Edits to a nanobody designed against a Photobacterium GIY-YIG domain-containing protein

The target was a GIY-YIG domain-containing protein from Photobacterium.

Target sequence: MSEQQSDLESSESSLNTEKLWYVYLIRTRSNSLYCGVTVDVERRFKQHQTGKQGAKSLKGKGPLTLAWSECIGNKRQAMQIEYRIKRLVKAKKEALIQGKWQVTSLLDSI

Starting nanobody (VHH), numbered sequentially along the chain: EVQLVESGGGVVQPGGSLRLSCVASRIDFSYHNFAWYRQTPGNQRDWLATIEPDGYANYADSVKGRFTVSRDNAKNTVYLQMNSLRPEDTALYYCRDVSLPYWGQGTLVTVSS

Folding the sequences together gives this model.
Amino acid sequence: MSEQQSDLESSESSLNTEKLWYVYLIRTRSNSLYCGVTVDVERRFKQHQTGKQGAKSLKGKGPLTLAWSECIGNKRQAMQIEYRIKRLVKAKKEALIQGKWQVTSLLDSI
Amino acid sequence: EVQLVESGGGVVQPGGSLRLSCVASRIDFSYHNFAWYRQTPGNQRDWLATIEPDGYANYADSVKGRFTVSRDNAKNTVYLQMNSLRPEDTALYYCRDVSLPYWGQGTLVTVSS
Repeated sequence: MSEQQSDLESSESSLNTEKLWYVYLIRTRSNSLYCGVTVDVERRFKQHQTGKQGAKSLKGKGPLTLAWSECIGNKRQAMQIEYRIKRLVKAKKEALIQGKWQVTSLLDSI
Repeated sequence: EVQLVESGGGVVQPGGSLRLSCVASRIDFSYHNFAWYRQTPGNQRDWLATIEPDGYANYADSVKGRFTVSRDNAKNTVYLQMNSLRPEDTALYYCRDVSLPYWGQGTLVTVSS
């Protein structure tokens, strides 16, 4: 058994190949948007809310809301999407949150 | 885990109205964005409306003026009021947690004479 294996269908990363990565947007009290990636959006959002292990740029900027997230795929894909989202003007990020376009349109170029 | 249960679908005549409900089973409902989508066979899900924690809402052009999304944070429930229904509104309607990408199982709306 071990299909686990099978693990080895490709180069072995140090990460569990079964983990899915998410990109997310957090809205601050001042209505700014923060973008990040994680394997567990709920846990990461709580870290940001409590300030302990969260991003320094979000400290003191509560109340925070979790405005949007989406499952992307592997870590590399999620980081590429994060990079692209961070470069968008705020109006385009707001349109993403509203559902006017889908992040999957960015996946086609990866 | 978030569970989303849609209800309120059914059969109505053109020009009629329906109100859909989506009950969420998460304690952090009041921090999340929710959205309604619909799907016809063979097609992707179409976005209809999104509602933010404070009640601010946005709509797709195809339903603006006819559909109204609202929420009751005390009841962990999102609503979609659908008026002036047309045969092309026939679809399976889904509630989605936008903040954590969970989907409900859908409720069927059929607009037929």

All structures and binding effects described here were predicted by computation, and none was measured.

The F34W candidate showed far poorer predicted binding than its parent, the starting design. The binder's F34, in CDR1, had no lasting contact with the target, and the candidate could not be placed on the target with confidence. The contacts did not explain this, although the larger tryptophan may have disturbed the nanobody's own core.

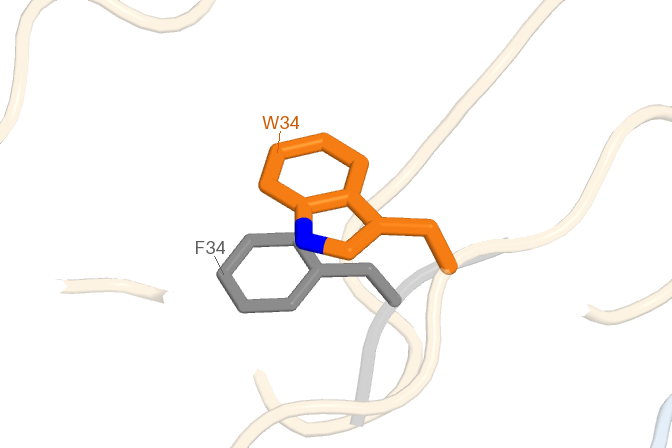
F34W, with no target residue near enough to draw; close-ups show the old side chain in gray, the new one in orange and target residues in blue. Here and below, any dashes link polar atoms that lie close in one sampled model; the text follows the consensus of the predictions, so the two can differ.

For N33D, the predicted effect on binding was strongly destabilizing. The binder's N33, in CDR1, had rested against the target's strand residue A67 and hydrogen-bonded to its backbone. The candidate had no reliable docked position. Aspartate has nearly the same shape as asparagine but is charged and cannot donate a hydrogen bond, which probably made it a poor partner for that backbone.

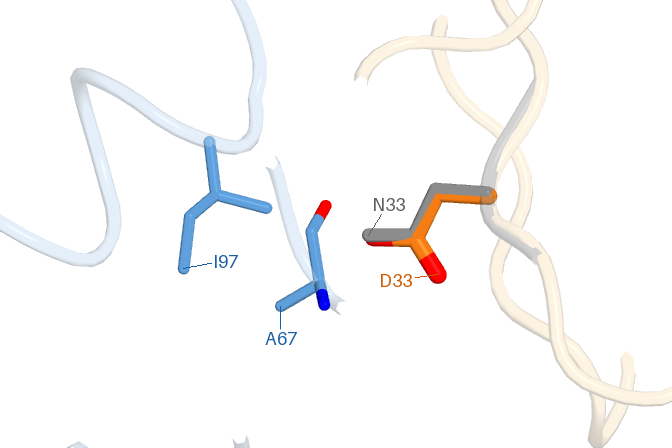
N33D, overlaid on the parent's pose, with target residues A67 and I97.

P101L greatly weakened the predicted affinity for the target. In the parent, P101 of CDR3 lay against the target's strand residues Y22, S69 and E70. With leucine, no dependable complex emerged. The longer, branched side chain may have needed more room than this surface offered.

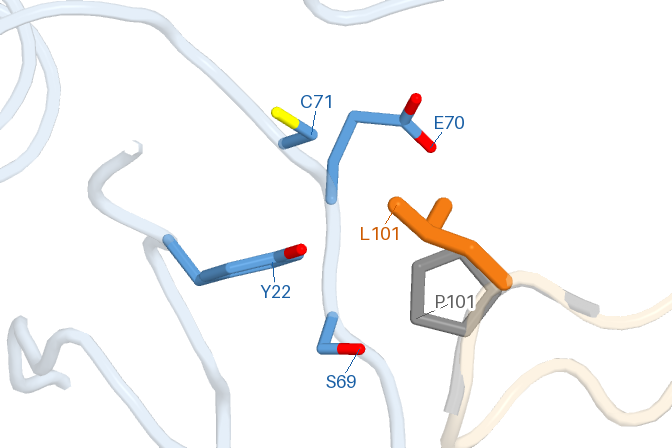
P101L with target residues Y22, S69, E70 and C71.

Binding was evaluated for N33K, which hurt it in the prediction. The edit removed the CDR1 amide that had bonded to the backbone of the target's A67, and the binding mode became uncertain. Lysine can donate hydrogen bonds, but it is charged and probably too long to do so from the same spot.

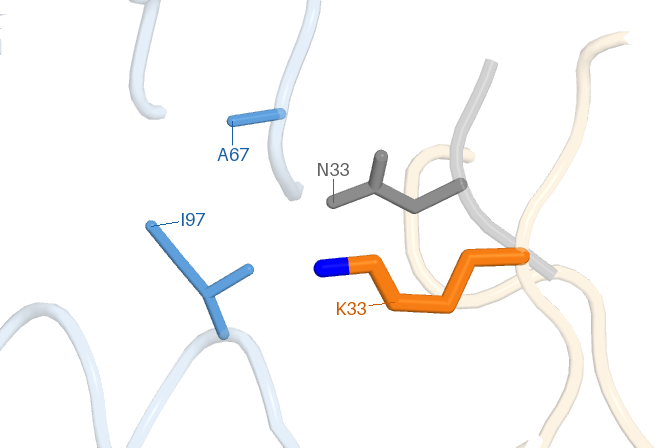
N33K with target residues A67 and I97.

The L100K candidate showed much poorer modelled binding. The binder's L100, in CDR3, had nestled against the target's V41 and E42, on a helix, and L66, on a strand. The lysine version found no convincing placement. Although the target's E42 offered an opposite charge, the result suggested that nonpolar cover for V41 and L66 mattered more.

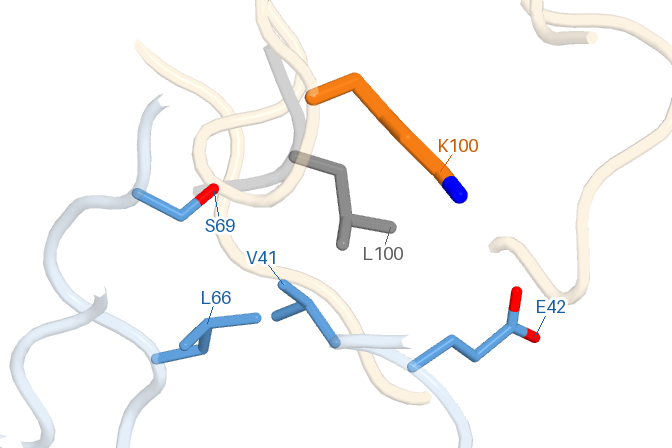
L100K with target residues V41, E42, L66 and S69.

Y31L was predicted to be strongly destabilizing for binding. The binder's Y31, in CDR1, had only grazed the target's Q49, L64, T65 and L66, yet the candidate could not be docked reliably. Such light contacts did not account for the size of the loss. The aromatic ring may have helped to shape the loop.

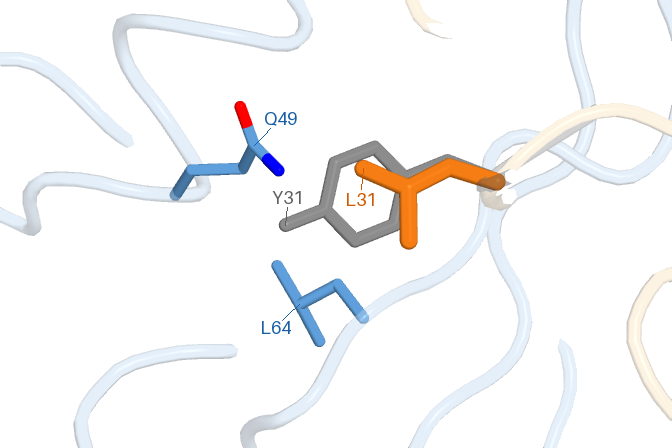
Y31L, overlaid on the parent's pose, with target residues Q49 and L64.

Together, N58S, V98I and L100F sharply weakened the computed affinity. In the parent, N58 of CDR2 lay against the target's Q98. In CDR3, V98 rested on the target's W68 and paired its backbone with that of S69, while L100 covered the target's V41, E42 and L66. The candidate's placement was unresolved. Enlarging both CDR3 side chains might have crowded the backbone pairing, but the loss could not be assigned to any one edit.

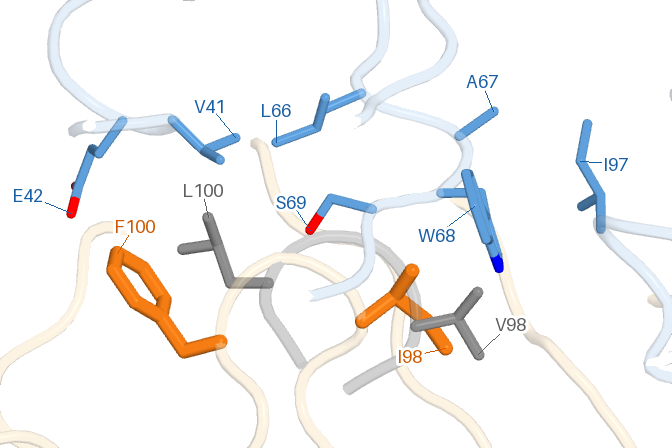
V98I and L100F with target residues V41, E42, L66, A67, W68, S69 and I97.

Binding was evaluated for N33F, which was predicted to hurt it badly. Phenylalanine has no side-chain group to replace the hydrogen bond from the binder's N33 to the target's A67 backbone, and no trustworthy complex was obtained. Extra nonpolar surface apparently could not substitute for a small, well-placed amide.

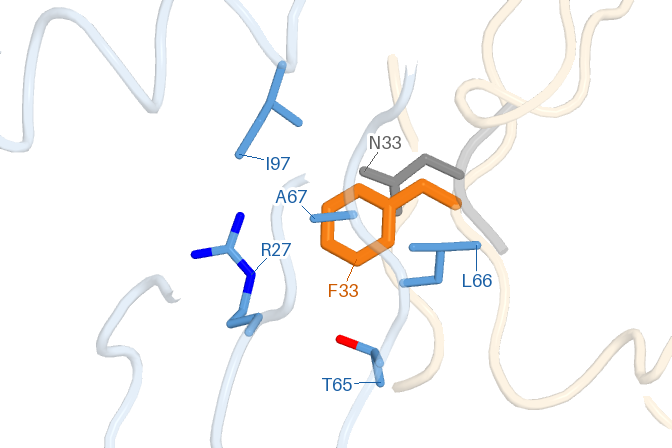
N33F with target residues R27, T65, L66, A67 and I97.

The T50Q candidate showed far poorer predicted binding. The binder's T50, in CDR2, had sat against Q98, at the end of a target helix, and hydrogen-bonded to its backbone. The candidate lacked a well-defined docked position. Glutamine is also polar, but its greater length probably carried the bonding group past the spot that the threonine hydroxyl had occupied.

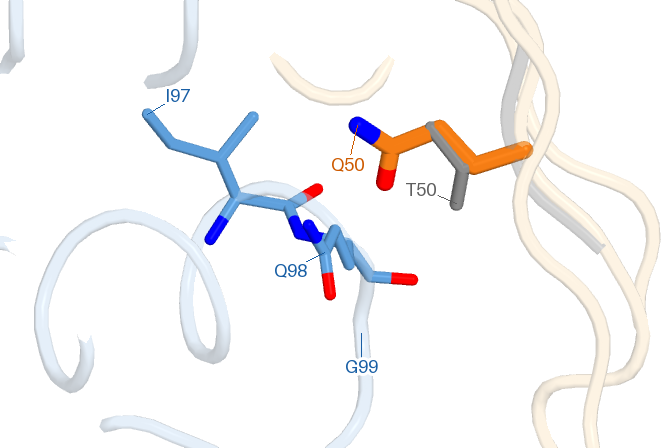
T50Q, overlaid on the parent's pose, with target residues I97, Q98 and G99.

For R96N, the computed effect on binding was strongly destabilizing. The binder's R96, in CDR3, had formed a salt bridge with the target's E70, and the edit left the binding mode uncertain. Asparagine is neutral and much shorter, so the loss probably reflected a need for both charge and reach.

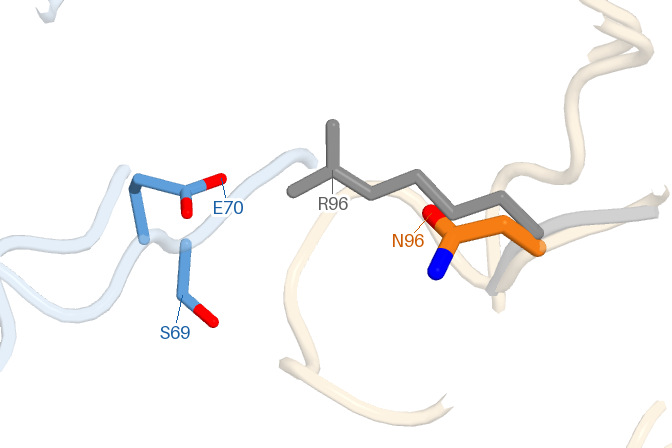
R96N, overlaid on the parent's pose, with target residues S69 and E70.

The combination of R26L, Y31R and N58L greatly weakened the predicted affinity. In CDR1, R26 had brushed the target's E42, and Y31 had skimmed the target's Q49 and L64 to L66. In CDR2, N58 had leaned on the target's Q98. No reliable complex was found. Losing the tyrosine had already been costly in Y31L, but the three edits could not be separated here.

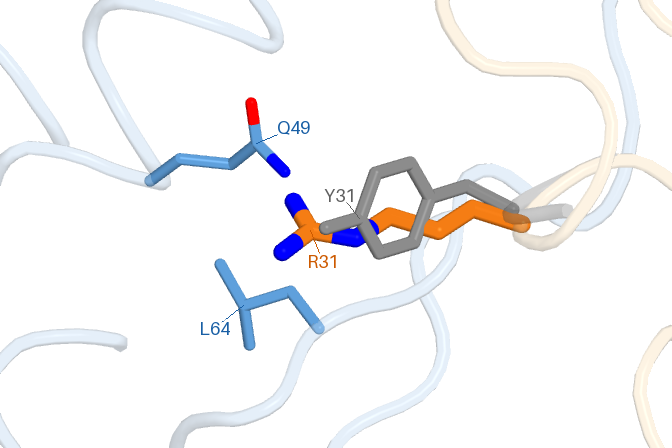
Y31R, overlaid on the parent's pose, with target residues Q49 and L64.

Binding was evaluated for N33Y, which hurt it severely in the model. The CDR1 asparagine that bonded to the target's A67 was again removed, and the candidate could not be positioned with confidence. Tyrosine carries a hydroxyl, but at the far end of a bulky ring. Taken with the aspartate, lysine and phenylalanine results, this suggested that the site needed a short, neutral hydrogen-bond donor.

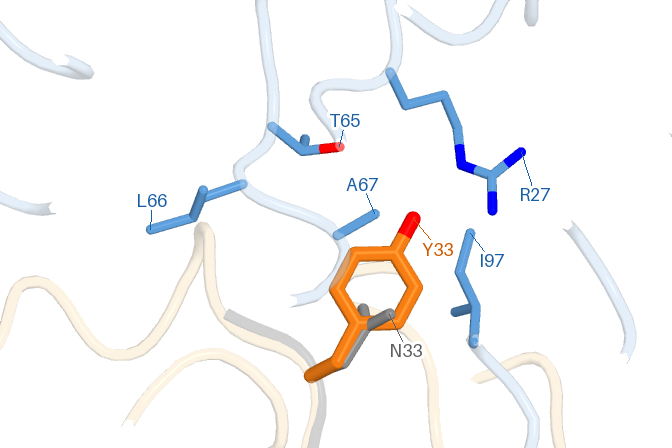
N33Y with target residues R27, T65, L66, A67 and I97.

The candidate carrying E52L, N58S and P101S showed better predicted binding and became the parent. In CDR2, E52 had formed a salt bridge with the target's R27 but had also sat near the like charge of the target's E94. Leucine gave up both the attraction and the repulsion, and only brushed the target's I97. The binder's S58 hydrogen-bonded to the backbone of the target's Q98, a residue that N58 had simply lain against.

In CDR3, S101 stayed against the target's Y22 and S69, no longer rested on E70, and formed a hydrogen bond from its own backbone to S69. Unlike proline, serine has a backbone NH to donate, and it lacks the bulk of the leucine tried earlier. Elsewhere in the binder, Y56 settled against the target's Q98, while the framework residue W47 lost its hydrogen bond to the Q98 backbone. The gain belonged to the three edits as a group.

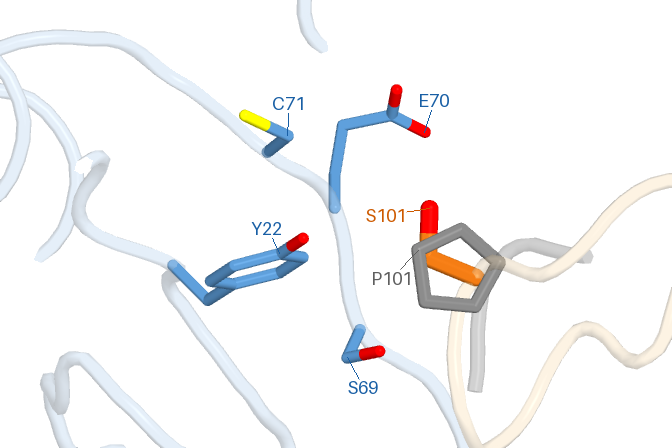
P101S with target residues Y22, S69, E70 and C71.

L100F was predicted to be stabilizing for binding and was carried forward. In the new parent, the binder's L100 touched the target's E42 and L66, whereas F100 also reached V41 and F45. The larger ring appeared to fill this mostly nonpolar patch between helix and strand more completely. The neighboring S101 gained hydrogen bonds to the target's S69 and to the backbones of S69 and E70, while the binder's S99 stopped resting against L66.

Both L100F and N58S had been part of the earlier, much poorer candidate with V98I. That cast suspicion on V98I, although the earlier candidate also lacked E52L and P101S, so the surrounding sequence could have made the difference.

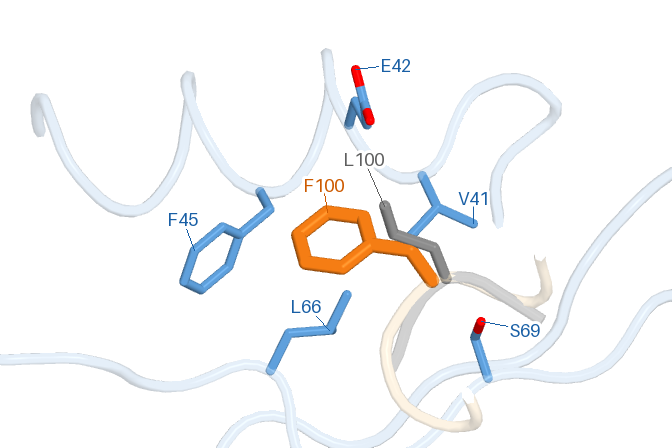
L100F with target residues V41, E42, F45, L66 and S69.

Together, D28S, Y56K and S101G greatly weakened the modelled affinity and were not kept. The binder's position 28, in CDR1, had no lasting target contact before or after. In CDR2, Y56 had lain against the target's Q98 and hydrogen-bonded to its loop residue K100. Lysine retained neither contact and may have been repelled by that positive charge. In CDR3, G101 only grazed the target's S69, losing the serine's contact with Y22 and its hydrogen bonds to S69 and E70. Either set of losses could have contributed, but neither was isolated.

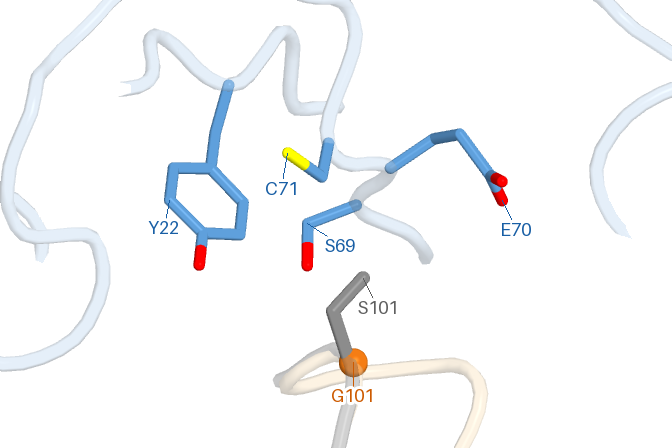
S101G with target residues Y22, S69, E70 and C71.

Binding was evaluated for P53I, which was predicted to help it greatly, and the edit was retained. The binder's P53, in CDR2, had rested on the target's T65 in the starting design but had no steady contact in the current parent. I53 touched T65 only lightly, too little to explain so large a gain. Removing the proline may have let CDR2 adopt a more suitable shape.

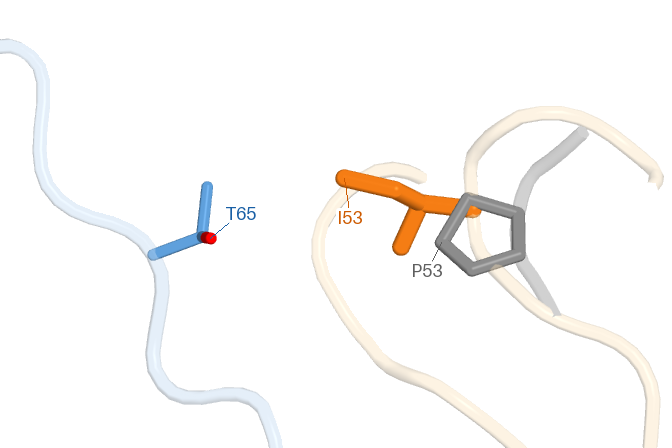
P53I with target residue T65.

The best design overall carried E52L, P53I, N58S, L100F and P101S. Its predicted binding was far better than that of the starting design, and its interface was modelled with confidence.

Final sequence: EVQLVESGGGVVQPGGSLRLSCVASRIDFSYHNFAWYRQTPGNQRDWLATILIDGYASYADSVKGRFTVSRDNAKNTVYLQMNSLRPEDTALYYCRDVSFSYWGQGTLVTVSS

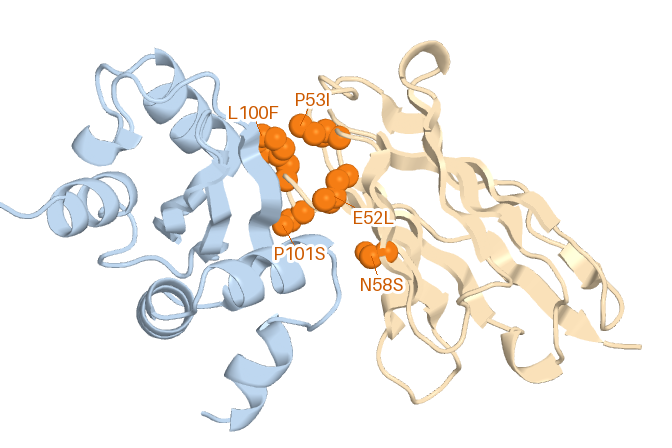
The whole final complex, with the target in pale blue, the binder in pale orange and the side chains that differ from the start as orange spheres.

Overall, the predictions favored a binder that hydrogen-bonded along the target's strand from L66 to E70 and covered the nonpolar patch beside it. The binder's V98 and S99 paired with the strand's backbone, and the short, neutral N33 bonded to the target's A67. Binder position 96 favored a long, positive side chain facing the target's E70. Position 100 favored a large nonpolar ring against the target's V41, E42, F45 and L66, and position 101 suited a small polar residue able to bond to the target's S69 and E70.

Around the target's Q98 to K100, the favored arrangement used the short hydroxyl side chains of the binder's T50 and S58 to reach the Q98 backbone, with its aromatic W47 and Y56 lying alongside. Isoleucine was preferred to proline at binder position 53, for reasons that remained unclear. The predictions argued against charge or bulk at binder position 33, tryptophan at 34, a longer side chain at 50, a short neutral one at 96, lysine at 100 and leucine at 101. They also discouraged replacing the binder's Y31, despite its light contact with the target.